# A nanobody against a DUF3310 domain, substitution by substitution

A histidine on one helix of the target, a DUF3310 domain-containing protein, sat where the starting nanobody's framework and CDR2 loop converged.

Target sequence: MNHPVYKPKHYAKGPIECIDAVDVAISDLSGTEAHYTASAIQYLWRWKAKGGAEDLRKARWYIDRLIEKVDRR

Starting nanobody: EVQLVESGGGVVQPGGSLRLSCVASRIEVRDVNMAWYRQTPGNQRDWLATIYTTRNKVYADSVKGRFTVSRDNAKNTVYLQMNSLRPEDTALYYCRDEDGEYWGQGTLVTVSS

Numbering is sequential along each chain rather than by an antibody scheme. That histidine, H35, met binder W47, T50, Y52 and V58. Elsewhere, the binder's CDR1 and acidic CDR3 faced target Y43, R46, K50 and K58. All structures and binding effects here were computed, not measured. Each variant was built on the current lead and compared with it.

## 1. Positions 52 and 55

Given Y to W at position 52 and R to L at position 55, both in CDR2, predicted binding dropped sharply. Y52 had lain against target A38, S39 and Q42, hydrogen-bonding to S39 and the H35 backbone, while R55 had formed a salt bridge with target E17. No reliable pose emerged. Tryptophan's bulk or the lost charge could have been responsible.

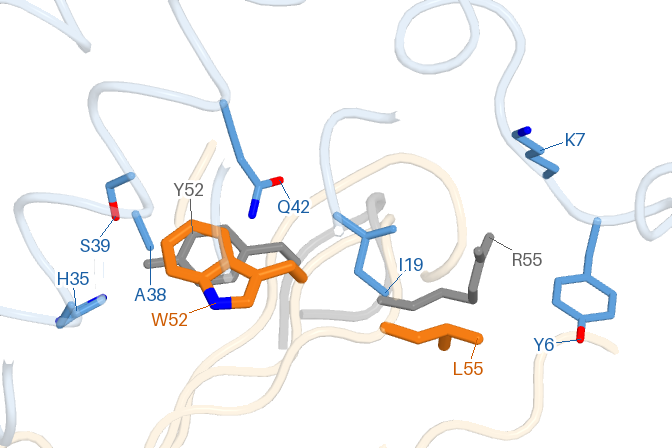
Y to W at 52 and R to L at 55 near target I19, H35, S39 and Q42, with old side chains gray, new ones orange and target residues blue. Each close-up shows one of several predicted models, with close polar atoms joined by dashes; the text goes by what most predictions agree on, which may be fewer bonds.

## 2. Positions 50 and 56

T to V at position 50 with N to H at position 56 was predicted to impair binding. Valine, lacking threonine's hydroxyl, rested on target H35 without hydrogen-bonding to it. Histidine kept asparagine's bond to target D23 but lost the one to the I19 backbone. Either polar loss may have mattered.

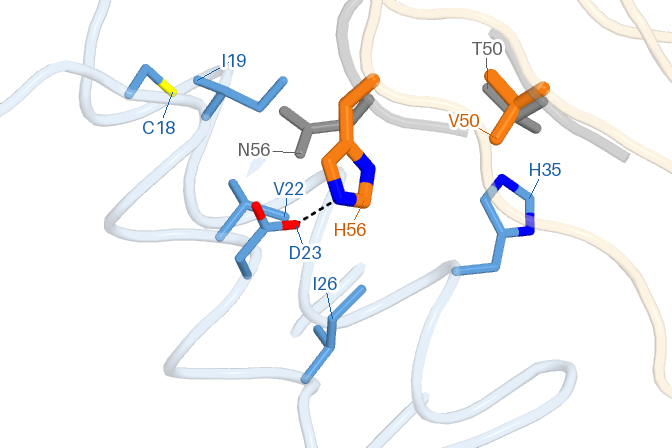
N to H at 56 and T to V at 50, with target I19, D23 and H35.

## 3. Positions 52, 53 and 54

Y to D at position 52, with T to L at positions 53 and 54, was flagged for a large predicted affinity loss. The complex could not be modelled confidently. The substitutions removed the tyrosine ring, the T53 hydroxyl that had bonded to target Y11, and the compact T54 beside target Y11 and C18, so no single cause stood out.

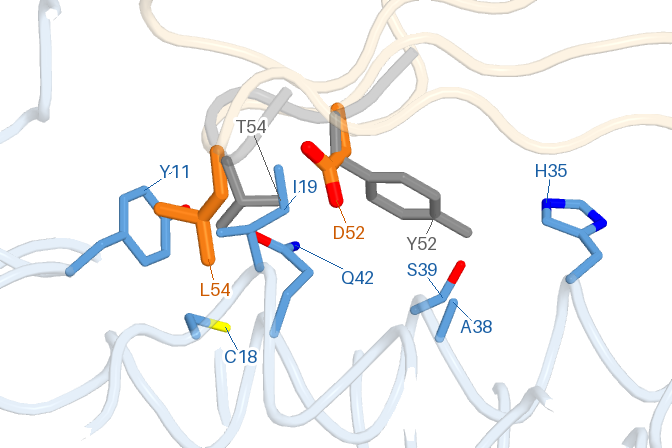
Y to D at 52 and T to L at 54, laid onto the earlier design's pose, with target Y11, C18 and S39.

## 4. Positions 56 and 98

When N to D at position 56 and E to D at position 98 were applied, contact with the target was predicted to weaken. D56 gained a hydrogen bond to target Q42 but gave up those to I19 and D23, and probably repelled the like-charged D23. In CDR3, D98 lost the backbone bond to target K58.

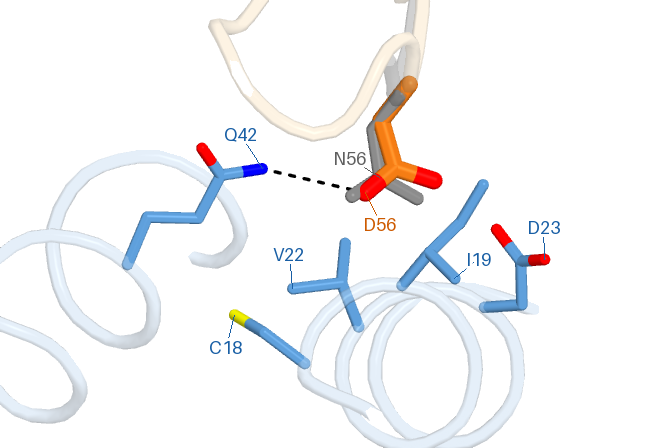
N to D at 56, with target I19, D23 and Q42.

## 5. Positions 30 and 100

Binding was evaluated for R to Y at position 30 and G to N at position 100, which together helped in the prediction. Neither position, in CDR1 and CDR3 respectively, touched the target steadily before or after. Elsewhere, binder D31 gained a salt bridge with target K50, and T53 a hydrogen bond to target Q42, suggesting an indirect effect on the loops. Both substitutions entered the current lead.

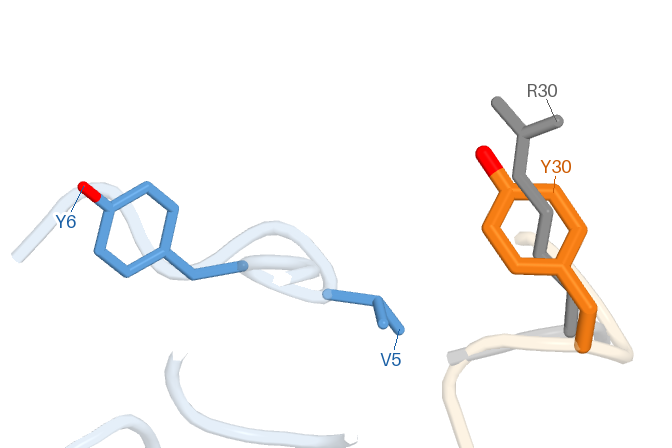
R to Y at 30, with target V5 and Y6.

## 6. Positions 30, 31 and 53

With Y to G at position 30, D to A at position 31 and T to S at position 53, predicted binding stayed about level. Position 30 remained out of steady contact, A31 kept the backbone bond to target K50, and serine still bonded to target Q42. The salt bridges from binder D31 to K50 and E101 to K58 disappeared, so they seemed dispensable here. The current lead was retained.

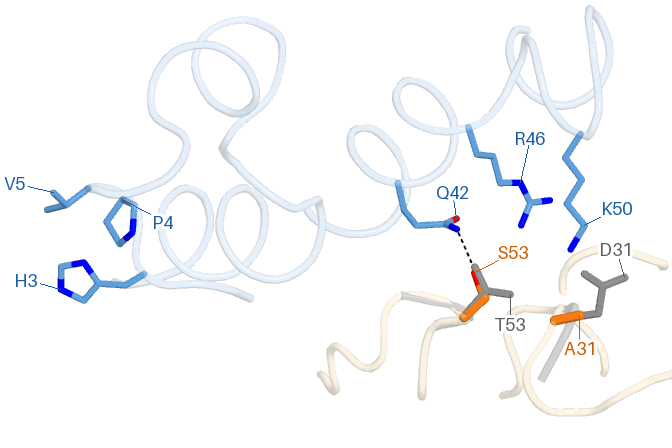
T to S at 53 and D to A at 31, with target Q42, R46 and K50.

## 7. Positions 52 and 98

Y to L at position 52 with E to L at position 98 was predicted to improve binding. Leucine 52 touched only target A38, surrendering tyrosine's hydrogen bonds, and L98 merely grazed target H35 and Y62, without the backbone bond to K58. Binder T50, T54 and R55 gained packing on target H35, Q42 and I19 respectively, but other polar contacts vanished. The contacts did not clearly explain the gain. Both leucines were carried forward.

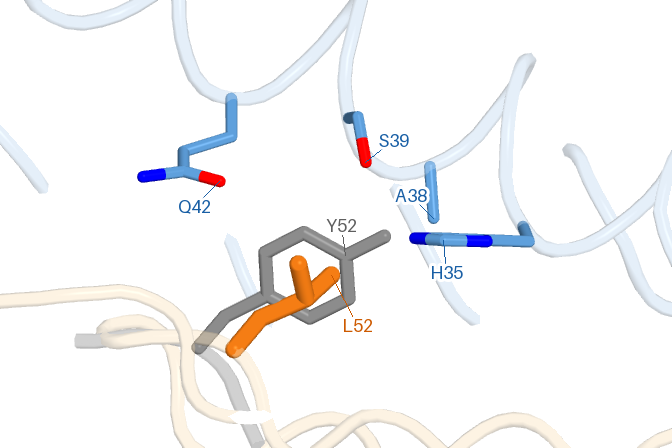
Y to L at 52, with target H35, A38, S39 and Q42.

## 8. Positions 53, 56 and 59

T to G at position 53, N to L at position 56 and Y to F at position 59 were flagged for a possible affinity loss in the model. Glycine gave up hydrogen bonds to target Y11 and Q42. Leucine still lay against target I19 and V22 but could not bond to the I19 backbone or D23. Position 59 only brushed target G31 either way, making the other substitutions likelier causes.

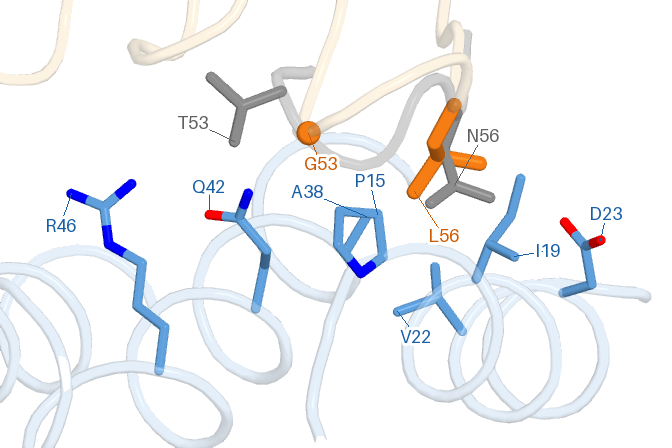
N to L at 56 and T to G at 53, with target I19, V22, D23 and Q42.

## 9. Positions 33 and 53

When N to H at position 33 and T to S at position 53 were applied, the modelled interaction weakened greatly. In CDR1, N33 had hydrogen-bonded to target Q42 and Y43; histidine kept the Q42 bond but only leaned against Y43 and S39. Serine kept its Q42 bond and lost hold of target Y11. These losses may have been costly in this leucine-52 background.

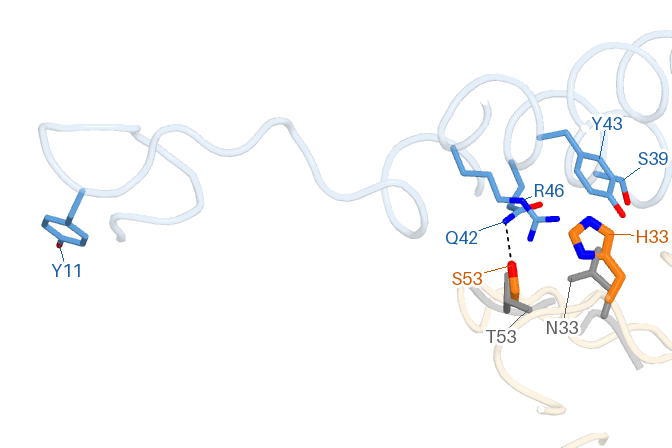
N to H at 33 and T to S at 53, with target Y11, Q42 and Y43.

## 10. Positions 31 and 56

Binding was evaluated for D to F at position 31 and N to V at position 56, which hurt the prediction badly. Position 31 went from grazing target K50 to bonding with it through the backbone. Valine preserved packing on target I19 and V22 but no hydrogen bonds, and neighbouring R55 lost target E17 and I19. Packing alone again seemed insufficient at 56.

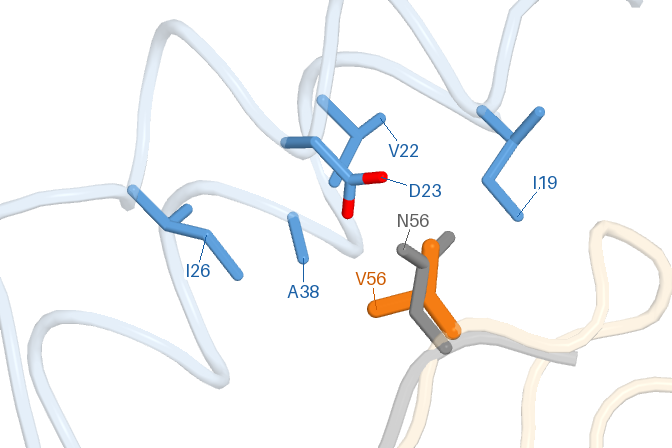
N to V at 56, with target I19, V22 and D23.

## 11. Positions 33 and 54

Given N to S at position 33 and T to V at position 54, predicted binding fell. The shorter serine bonded to target Q42 but no longer to Y43. Valine kept target C18 and Q42, adding a backbone bond to the latter, but lost Y11. Reduced contact with these tyrosines was a plausible cause.

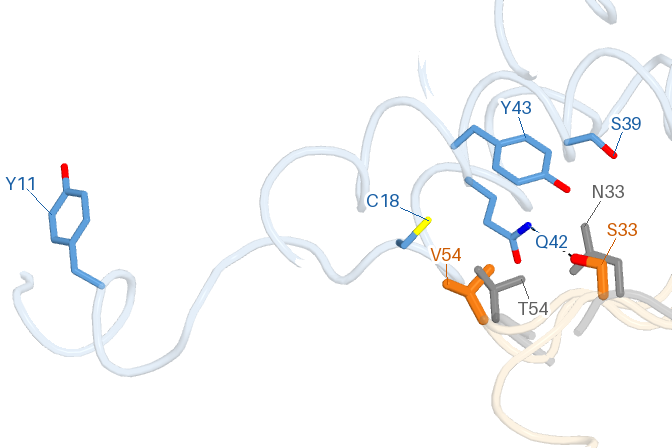
T to V at 54 and N to S at 33, with target Y11, C18, Q42 and Y43.

## 12. Positions 56 and 58

N to R at position 56 with V to S at position 58 was expected to impair binding severely. No trustworthy pose was found. Arginine might have complemented target D23, but was perhaps too long for the space beside I19 and V22. Serine also removed the nonpolar surface that V58 had set against target A34 and H35.

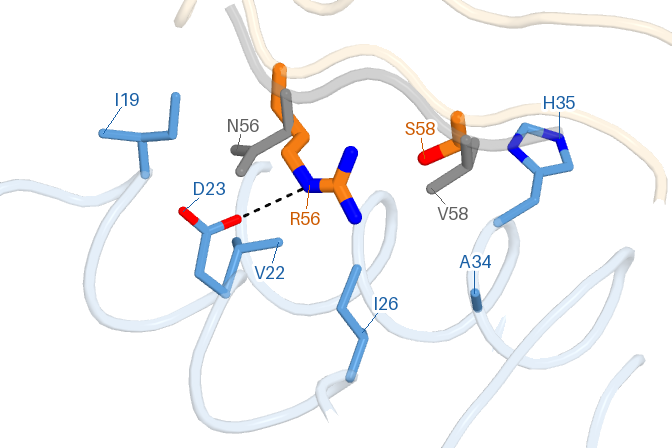
N to R at 56 and V to S at 58, with target V22, D23, A34 and H35.

## 13. Positions 50 and 52

T to V at position 50 and L to E at position 52 were flagged for a large computed affinity loss. The binder's placement became uncertain. Valine removed the hydroxyl that had bonded to target H35, and glutamate put a charge where leucine had met target A38, which would probably be costly to bury.

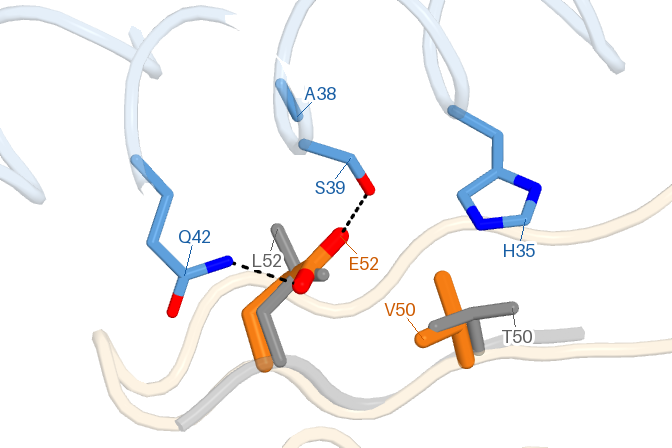
L to E at 52 and T to V at 50, with target H35 and A38.

## 14. Positions 31 and 55

When D to E at position 31 and R to I at position 55 were applied, binding was expected to weaken. E31 made a backbone bond to target K50, which D31 had only skimmed. Isoleucine kept arginine's packing on target I19 but lost the E17 salt bridge, and binder T54 shifted from Q42 toward I19. Either loss may have contributed.

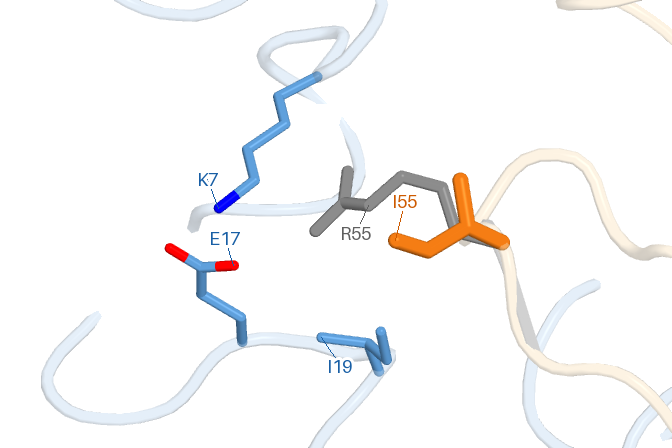
R to I at 55, with target K7, E17 and I19.

## 15. Positions 33, 52 and 53

Binding was evaluated for N to H at position 33, L to Y at position 52 and T to S at position 53, which together were predicted to help. Tyrosine recovered its packing and hydrogen bonds along the target's H35–Q42 stretch. H33 now bonded to target Y11 and lay against Y11, Q42 and Y43, while S53 withdrew to a light touch. Binder T54 and N56 gained bonds to Q42, although R55 lost E17 and I19.

This variant differed from variant 9 only at position 52, so tyrosine accounted for the reversal, perhaps by seating the loops so that H33 could reach Y11. All three substitutions entered the current lead.

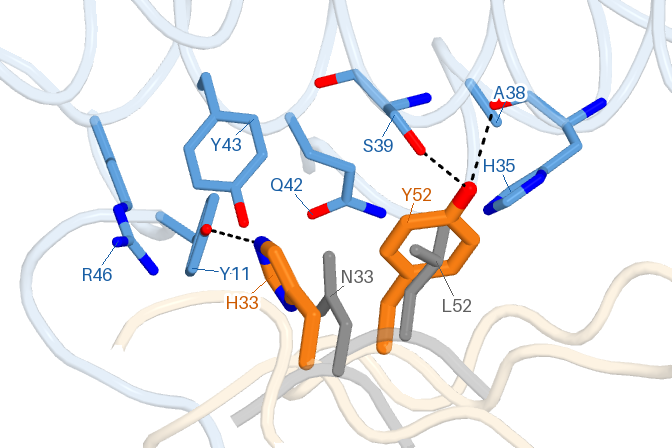
L to Y at 52 and N to H at 33, with target Y11, S39, Q42 and Y43.

## 16. Positions 32 and 33

With V to Y at position 32 and H to V at position 33, predicted binding dropped steeply. Position 32 hardly met target K50 in either form. Valine at 33 retained only packing on target Y43, abandoning Y11 and Q42, and binder T54 and N56 lost their Q42 bonds. Losing the polar ring was the likelier cause, though not isolated.

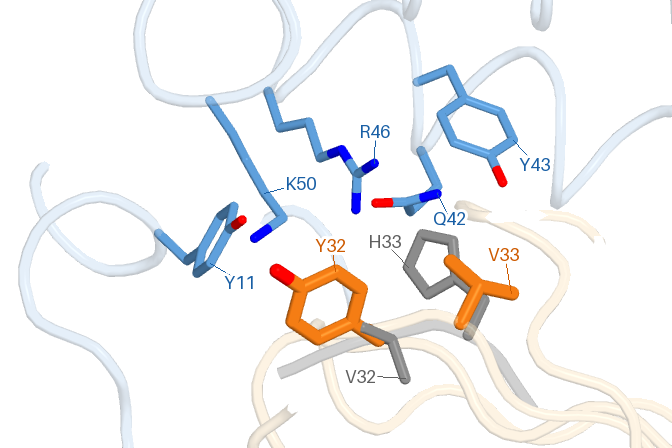
H to V at 33 and V to Y at 32, with target Y11, Q42, Y43 and K50.

## What this target wanted

The best design was variant 15, predicted to bind far better than the start, with a confidently modelled interface. It carried Y30, H33, S53, L98 and N100.

Final nanobody: EVQLVESGGGVVQPGGSLRLSCVASRIEVYDVHMAWYRQTPGNQRDWLATIYSTRNKVYADSVKGRFTVSRDNAKNTVYLQMNSLRPEDTALYYCRDLDNEYWGQGTLVTVSS

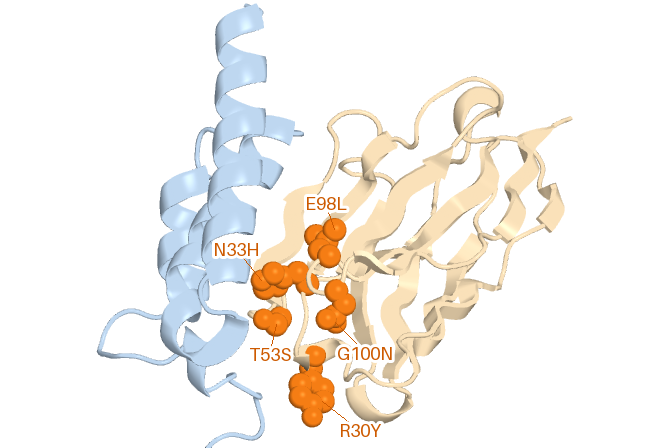
The whole final complex, with the target pale blue, the binder pale orange and side chains differing from the start as orange spheres.

The predictions favored a close-fitting CDR2 that combined packing with hydrogen bonds. That meant tyrosine at 52 along target A38, S39 and Q42, threonine at 50 bonding to target H35, and threonine at 54 against target Y11, C18 and Q42. Asparagine at 56 bonded to both the target's I19 backbone and D23, which no replacement was seen to do.

Histidine at 33 was favored alongside Y52, while leucine at 52 had served with N33 and T53. Binder W47 and V58 supplied packing around target H35. Acidic D99, never varied, paired with target R46 and K50, whereas the salt bridges from D31, R55 and E101 came and went.

The predictions argued against charge or tryptophan at 52, valine or serine at 33, and nonpolar replacements at 50, 54, 55 and 56. Because substitutions always came in groups, these warnings applied most firmly to the combinations tried.